# Fitting a nanobody to a response regulator receiver protein

The target is a response regulator receiver protein from Myxococcia, possibly one domain of a larger chain. The site is mostly helical, mixing acidic and hydrophobic side chains, with a few loop residues alongside.

Target sequence: MKSHRVLIVEDDLEIRESLLEILEDQGYEAVGAENGLEALDRLRGPGPQPCLIFLDLMMPRMDGRAFRQEQLRTPELASIPVVVISAFRDLTPIAQEMKAVGLLEKPFQLQEFVSITRRHCPEVTASH

Starting binder, a 122-residue nanobody: QVQLQESGGGLVQAGGSLRLSCAKSGRTRGLTRTGWFRQAPGKEREFVAAILLLFGVTNYADSVKGRFTILRDKGMNTAYLQMNSLEPEDTAVYYCAAKRRIPGTSSSIIFWGQGTQVTVSS

Computed backbone of the complex, before any changes:
């Protein structure tokens, strides 16, 4: 049975908090991390594994690439799907390298975020 | 930790317009929404309008749709409520509100301004 927890890995406080609020409004359990190290701590902590991770590649500490490499090396974490968030248009090769299931190019629309979330992590409370 | 200061209230005739302003100061990082509520004498505070700061998406109470517009400046430190086609029933104290999530919960902290009186005469 899939978890309804979504992890947002994003260092910009306003972006991170806004996305977490949107997920909560949609009925998901939303968890945030400001860098790759905190993201790994969340994944290794108590509670169900997330059904989806949104990963910003441009973070000052453990960047998104380093996080994804560690995730992929960890068998219990490797299957969690990742959507890459980026401000750069030409990131298709990087998303493919990271085996991402999707890409959100900043600036993105609210509906893009909600739609890609529902595709990979269906809501408990939304049957339609 | 967040201070909200409203301005722009006053007396206006029915059919008139007012624009309220809400200046935000203090620790404004991490706010997710800004909005407006109002309270008429003897009534509960009611929702008027809100804006999601990241996306600019707006939401309005049915009673004000088409007449009121919530706006923000480019810095997102000031929010506005443009009120057109005012009716006597719009008479109330208008409060600015801002919202911050409480990490690890599904709850939020709401910060309130002091309020500004809007009076619509017939």
């Amino acid at each position: 049975m899939k978890s309804h927890r979504v992890l947002i890995v994003e260092d910009d406080l306003e972006i991170r908090e806004s996305l977490l609020e949107i997920l909560e409004d949609q009925g998901y359990e939303a968890v945030g991390a400001e860098n790759g190290l905190e993201a790994l701590d969340r994944l290794r902590g108590p509670g169900p594994q997330p059904c989806l991770i949104f990963l910003d590649l441009m973070m000052p500490r453990m960047d998104g690439r380093a996080f994804r490499q560690e995730q992929l090396r960890t068998p219990e974490l490797a299957s969690i799907p990742v959507v890459v968030i980026s401000a750069f248009r030409d990131l298709t090769p990087i998303a493919q390298e990271m085996k991402a299931v999707g890409l959100l190019e900043k600036p993105f629309q609210l509906q893009e975020f909600v739609s890609i979330t529902r595709r990979h992590c269906p809501e408990v409370t939304a049957s339609h | 930790q967040v201070q909200l200061q409203e301005s722009g209230g006053g007396l206006v005739q029915a059919g008139g317009s007012l624009r309220l302003s809400c200046a935000k100061s203090g620790r404004t990082r991490g706010l997710t929404r800004t909005g407006w509520f109002r309270q008429a004498p003897g009534k509960e505070r009611e929702f008027v309008a809100a804006i999601l700061l990241l996306f600019g998406v707006t939401n309005y109470a049915d009673s004000v749709k088409g007449r009121f517009t919530i706006l923000r400046d480019k810095g997102m430190n000031t929010a506005y409520l443009q009120m057109n086609s005012l009716e006597p029933e719009d008479t109330a104290v208008y409060y600015c509100a801002a919202k911050r999530r409480i990490p690890g919960t599904s709850s939020s902290i709401i910060f309130w301004g002091q309020g500004t009186q809007v009076t619509v005469s017939s």

Numbering runs sequentially along each chain, not by an antibody scheme, and CDR1 to CDR3 are the binder's variable loops. None of these binders has been made or assayed; structures and outcomes alike are computed. Each round applies one or more swaps to the incumbent, the best design so far.

## Round 1: R33Y

Q: Would R33Y leave the binder binding any differently from the starting design?

A: Yes, far more weakly, by prediction. In CDR1, R33 forms salt bridges with target E21 and D25. Tyrosine lacks the positive charge, a likely cause, though the variant has no reliable pose to inspect.

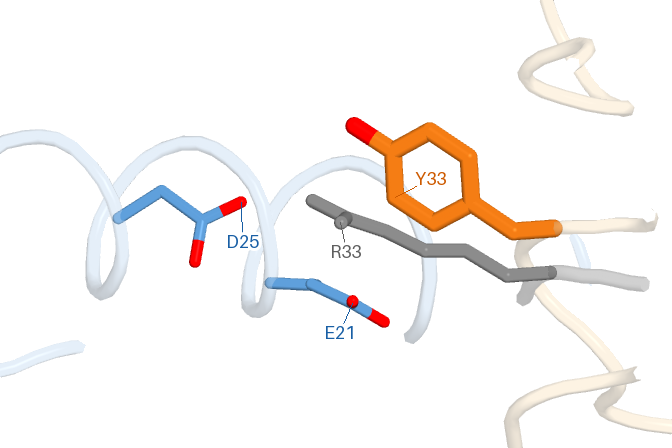
R33Y near target E21 and D25, with the old side chain gray, the new one orange and target residues blue. Throughout, dashed lines are the polar contacts of just the one model drawn; only those that persist from model to model count as bonds in the text.

## Round 2: F55L

Q: Were the binder to carry F55L, how would it fare against the incumbent?

A: It is predicted to fare far worse. F55 in CDR2 rests against target L19, F108, Q109 and L110. The smaller leucine may fill this largely hydrophobic patch poorly in the present loop, but its placement is uncertain.

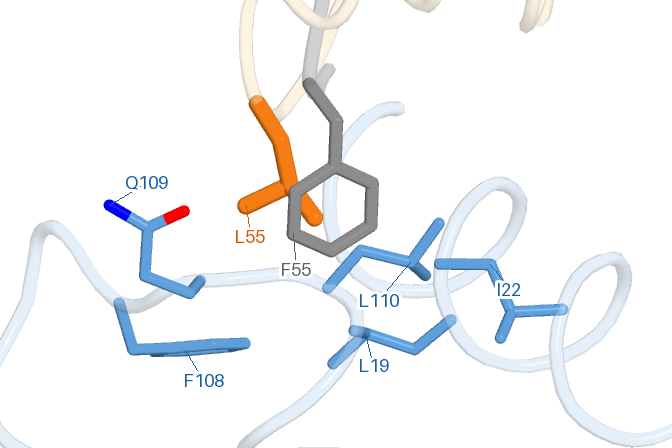
F55L with target L19, I22, F108, Q109 and L110.

## Round 3: S108R

Q: Is S108R affinity-enhancing, affinity-reducing or neutral?

A: Neutral, as modelled. S108 in CDR3 only grazes target E21, whereas arginine forms salt bridges with target E21, E24 and D25. However, binder R33 and K99 lose their packing against that E21, and K99 its salt bridge too, so gains and losses may cancel. The swap is not kept.

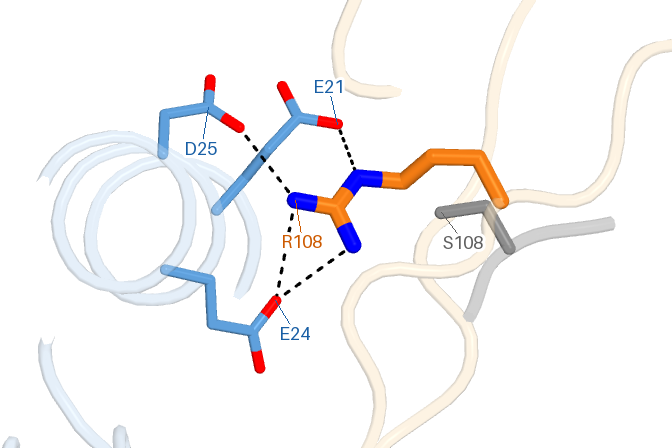
S108R with target E21, E24 and D25.

## Round 4: F55P

Q: What's the binding outcome of F55P?

A: A large predicted reduction, with no dependable pose. Proline removes the aromatic ring lying against target L19 and F108 and also constrains the CDR2 backbone. Either could be responsible.

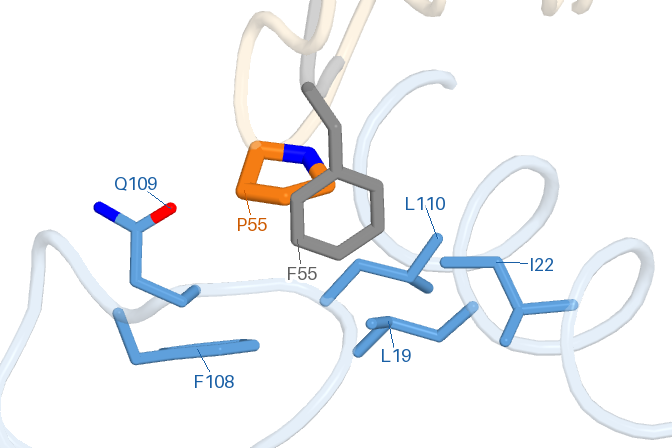
F55P with target L19, I22, F108, Q109 and L110.

## Round 5: R101K

Q: In brief, what is the binding consequence of R101K?

A: A steep predicted decline. R101 in CDR3 lies along target E17, L20 and E21 and forms salt bridges with E17 and E24. Lysine keeps the charge, yet the variant cannot be placed reliably, suggesting that arginine's reach and broad guanidinium group matter.

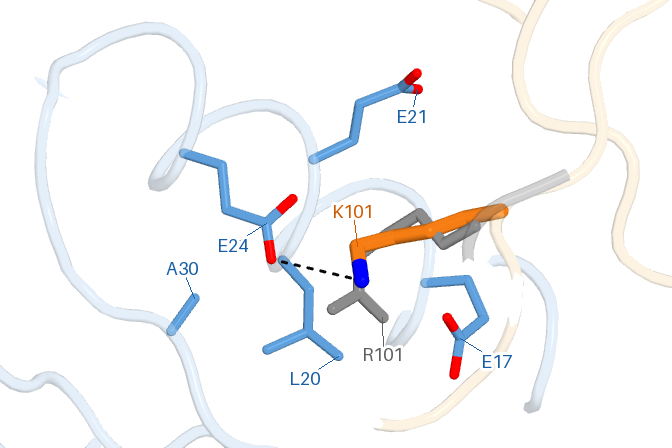
R101K with target E17, L20, E21 and E24.

## Round 6: G30L

Q: True or false: compared with the incumbent, G30L changes binding very little.

A: False; modelled binding deteriorates. G30 in CDR1 skims target L13, E14 and E17. Leucine settles against that L13, but binder R33 stops packing against target E21. A side chain here may disturb the loop. The starting design remains the incumbent.

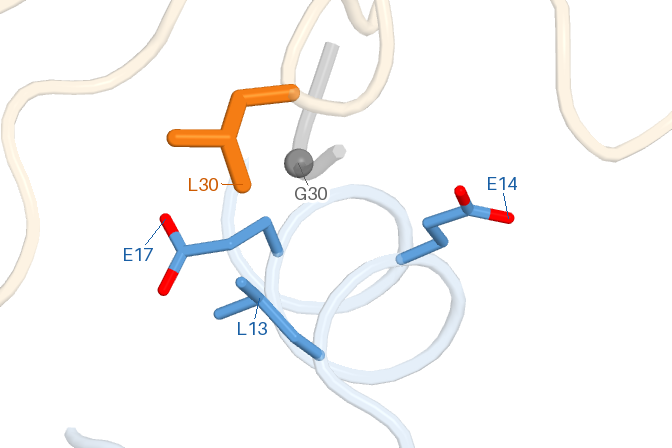
G30L with target L13, E14 and E17.

## Round 7: V57D

Q: Would V57D make the binder hold the target any differently?

A: Yes, more strongly, by prediction, and it becomes the incumbent. Valine and aspartate both touch target L110 from CDR2, so that contact does not explain the gain. Later models show D57 hydrogen-bonding to the backbone of target L110, a possible contribution that valine's side chain cannot make.

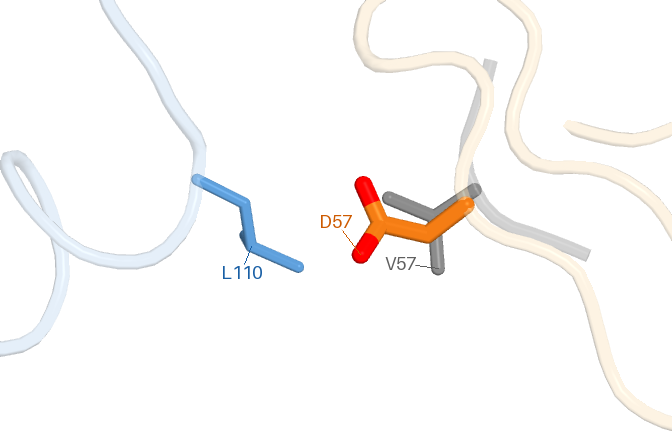
V57D with target L110.

## Round 8: L54G+F55L

Q: Were the binder to carry L54G+F55L, how would it compare with the incumbent?

A: It is expected to bind better, and both swaps are carried forward. In CDR2, L54 leans on target I15 and S18; glycine instead makes a backbone hydrogen bond to S18. L55 keeps target L19 and F108 but gives up the ring's contacts with I22, Q109 and L110. Elsewhere, binder L52 gains target S18, binder L53 reaches target E14, and framework R72 forms a salt bridge with that E14, while binder R33 loses its bridge to target D25.

Recall that F55L alone fares far worse in the starting design. Glycine may let the loop reseat so that leucine fits, but D57 is now present too, and neither swap can take sole credit.

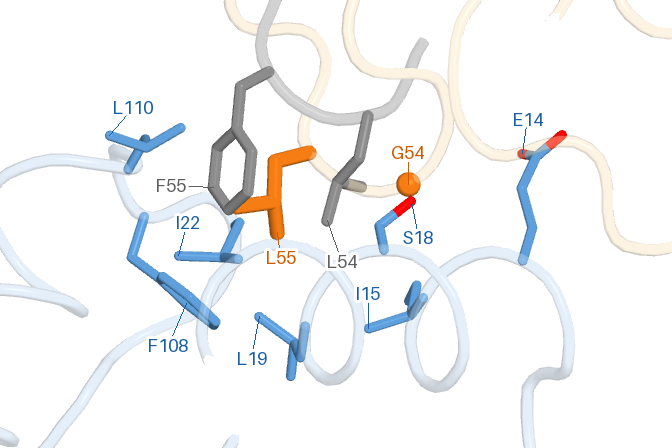
L54G+F55L with target E14, I15, S18, L19 and F108.

## Round 9: L53Y

Q: Does L53Y count as affinity-enhancing, affinity-reducing or neutral?

A: Affinity-reducing, as computed, so L53 stays. Both side chains meet target E14 from CDR2, and binder R33 even regains its salt bridge with target D25. The contacts leave this loss unexplained.

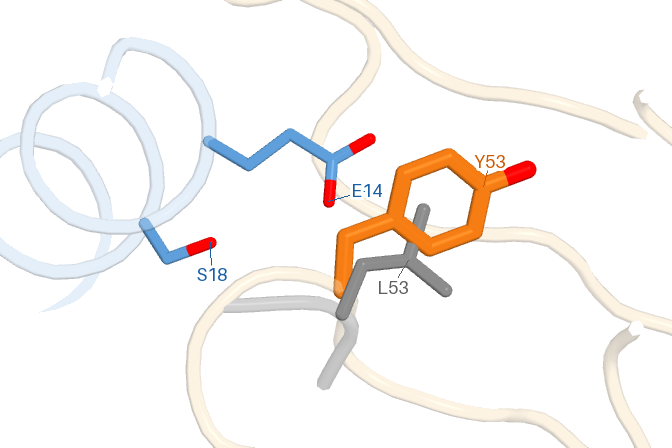
L53Y with target E14 and S18.

## Round 10: G30H

Q: What's the binding outcome of G30H?

A: A predicted reduction. Histidine presses on target L13 and E17, which glycine only brushes, and binder K74 replaces binder L53 in packing against target E14. With leucine also unfavorable here, CDR1 may need glycine's small size or flexibility.

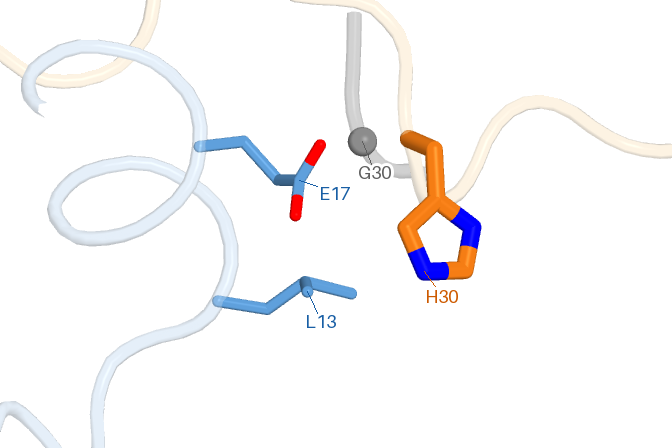
G30H with target L13 and E17.

## Round 11: R101I

Q: Briefly, what does R101I do to binding?

A: A sharp decline is predicted, with no trustworthy pose. Short and uncharged, isoleucine cannot replace arginine's salt bridges to target E17 and E24. Taken with lysine, this suggests that the position needs shape as well as charge.

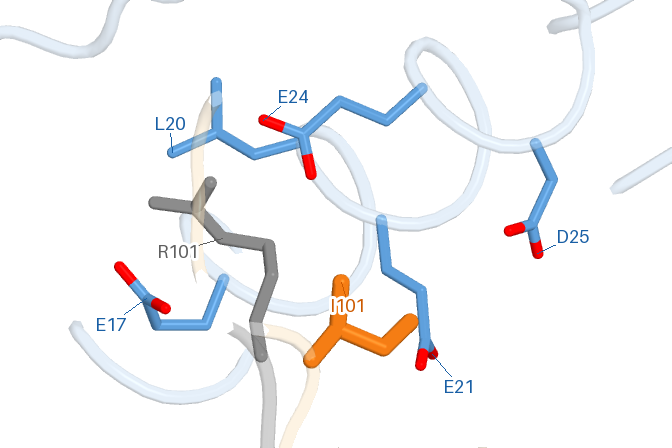
R101I laid onto the incumbent's pose, with target E17, L20, E21 and E24.

## Round 12: L55G+D57E

Q: True or false: L55G+D57E changes binding very little.

A: False; computed binding deteriorates greatly, and the pose is unresolved. Glycine removes the side chain covering target L19 and F108, while the longer glutamate may misplace the hydrogen bond to the backbone of target L110. The two effects cannot be separated.

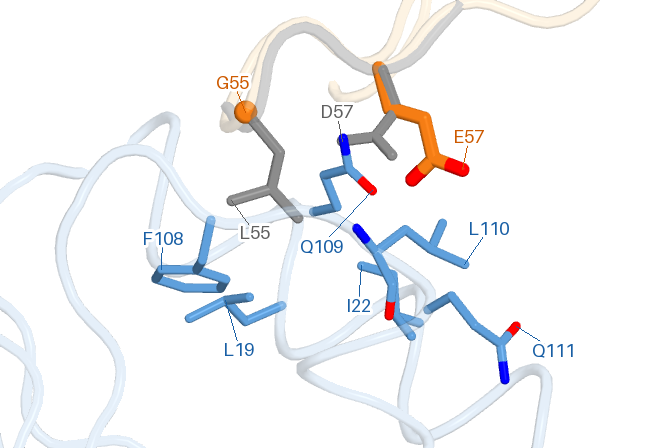
L55G+D57E laid onto the incumbent's pose, with target L19, F108 and L110.

## Round 13: K99R

Q: Would K99R leave binding any different from the incumbent's?

A: No, essentially no different, by prediction. In CDR3, arginine retains lysine's salt bridge with target E21, though not its packing. Either positive residue seems adequate, and K99 stays.

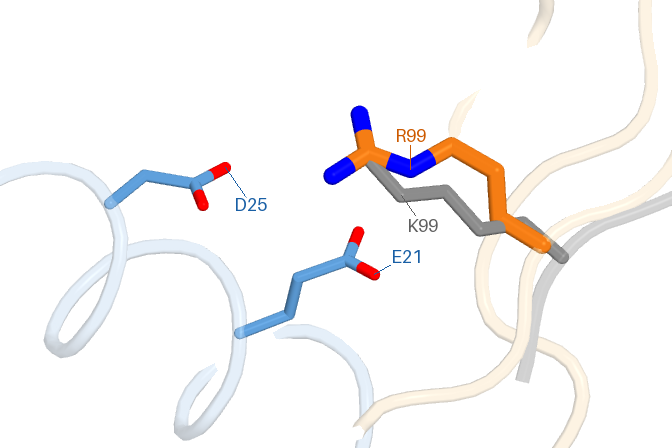
K99R with target E21 and D25.

## Round 14: G104N

Q: How would a binder carrying G104N fare relative to the incumbent?

A: It is expected to be on par. G104 in CDR3 hardly reaches target E24, and the asparagine variant adds a backbone hydrogen bond to it. That bond may merely replace one with water. The swap is set aside.

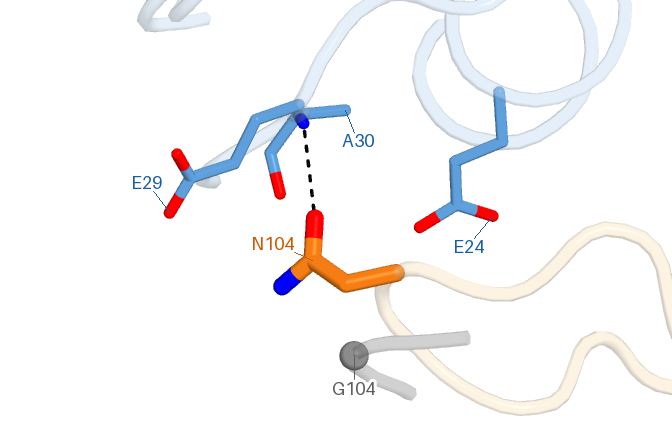
G104N with target E24, E29 and A30.

## Round 15: R29F+R33L

Q: Is R29F+R33L affinity-enhancing, affinity-reducing or neutral?

A: Strongly affinity-reducing, as modelled. In CDR1, F29 touches target L13 as R29 does, but L33 loses the salt bridge to target E21 and finds no lasting contact. Binder L52 also leaves target I22, although binder K74 gains a salt bridge with target D12. Losing R33 is a plausible cause, given round 1, but neither swap is tried alone.

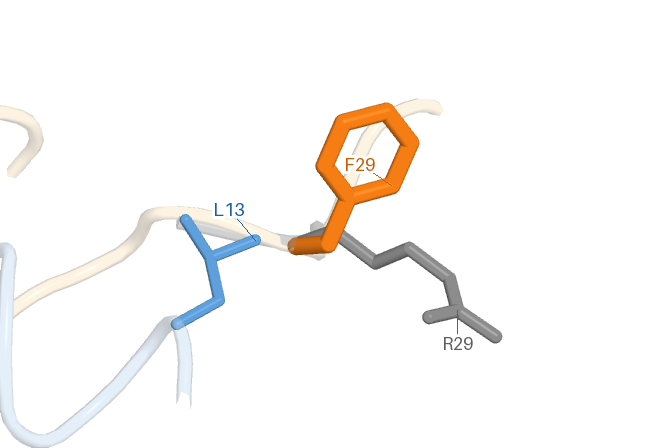
The R29F swap with target L13.

## Round 16: G54Y+R101Y

Q: What's the binding outcome of G54Y+R101Y?

A: A large predicted reduction, without a reliable pose. Y54 may crowd the backbone's approach to target S18, and Y101 cannot form salt bridges with target E17 and E24. Earlier swaps suggest that losing R101 could suffice, so the effect of G54Y is unknown.

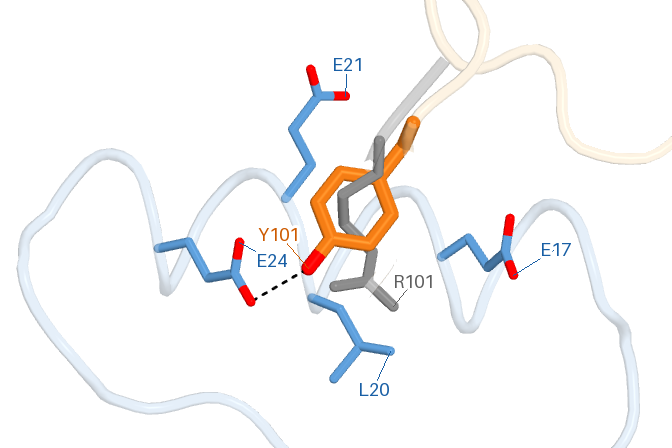
The R101Y swap with target E17, L20, E21 and E24.

## Round 17: S108R

Q: In brief, what is the binding consequence of S108R on the present incumbent?

A: A predicted improvement, and the swap is kept. Arginine again turns a glancing contact with target E21 into salt bridges with E21, E24 and D25. Unlike in round 3, no accompanying loss stands out. The incumbent now differs in CDR2, which may seat the binder so that the extra charge pays off.

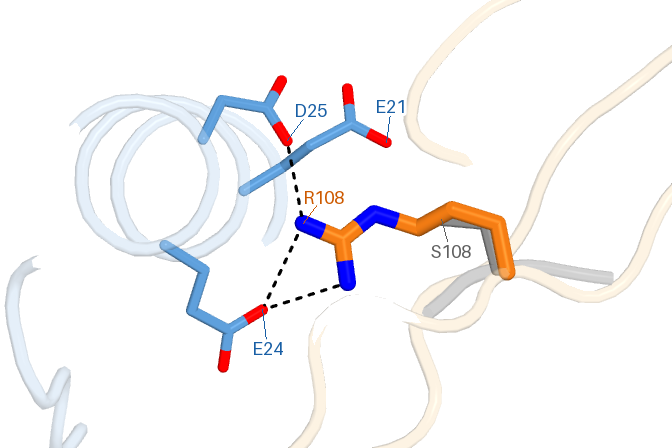
S108R with target E21, E24 and D25.

## The resulting design

The best design carries L54G+F55L+V57D+S108R. It is predicted to bind far better than the start, and its interface is modelled with confidence.

Final sequence: QVQLQESGGGLVQAGGSLRLSCAKSGRTRGLTRTGWFRQAPGKEREFVAAILLGLGDTNYADSVKGRFTILRDKGMNTAYLQMNSLEPEDTAVYYCAAKRRIPGTSSRIIFWGQGTQVTVSS

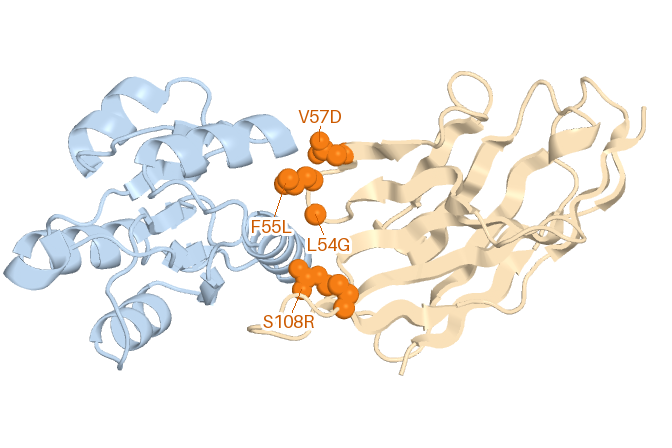
The final complex, with the target pale blue, the binder pale orange and side chains that differ from the start as orange spheres.

## What this target wants

The predictions favor positive side chains facing the target's acidic helix. Binder R101 spans target E17 and E24, binder R33 pairs with target E21, and binder R108 reaches target E21, E24 and D25, helping once CDR2 has changed. Framework R72 and K74 add salt bridges around target E14.

In CDR2, they favor a combination: G54 with its backbone against target S18, hydrophobic L55 on target L19 and F108, and D57 at the backbone of target L110.

They argue against replacing binder R101, even with lysine, removing the charge at 33, or adding bulk at 30 or 53. Shrinking binder residue 55 is also disfavored, except to leucine alongside G54 and D57, so a swap is best judged together with its neighbors.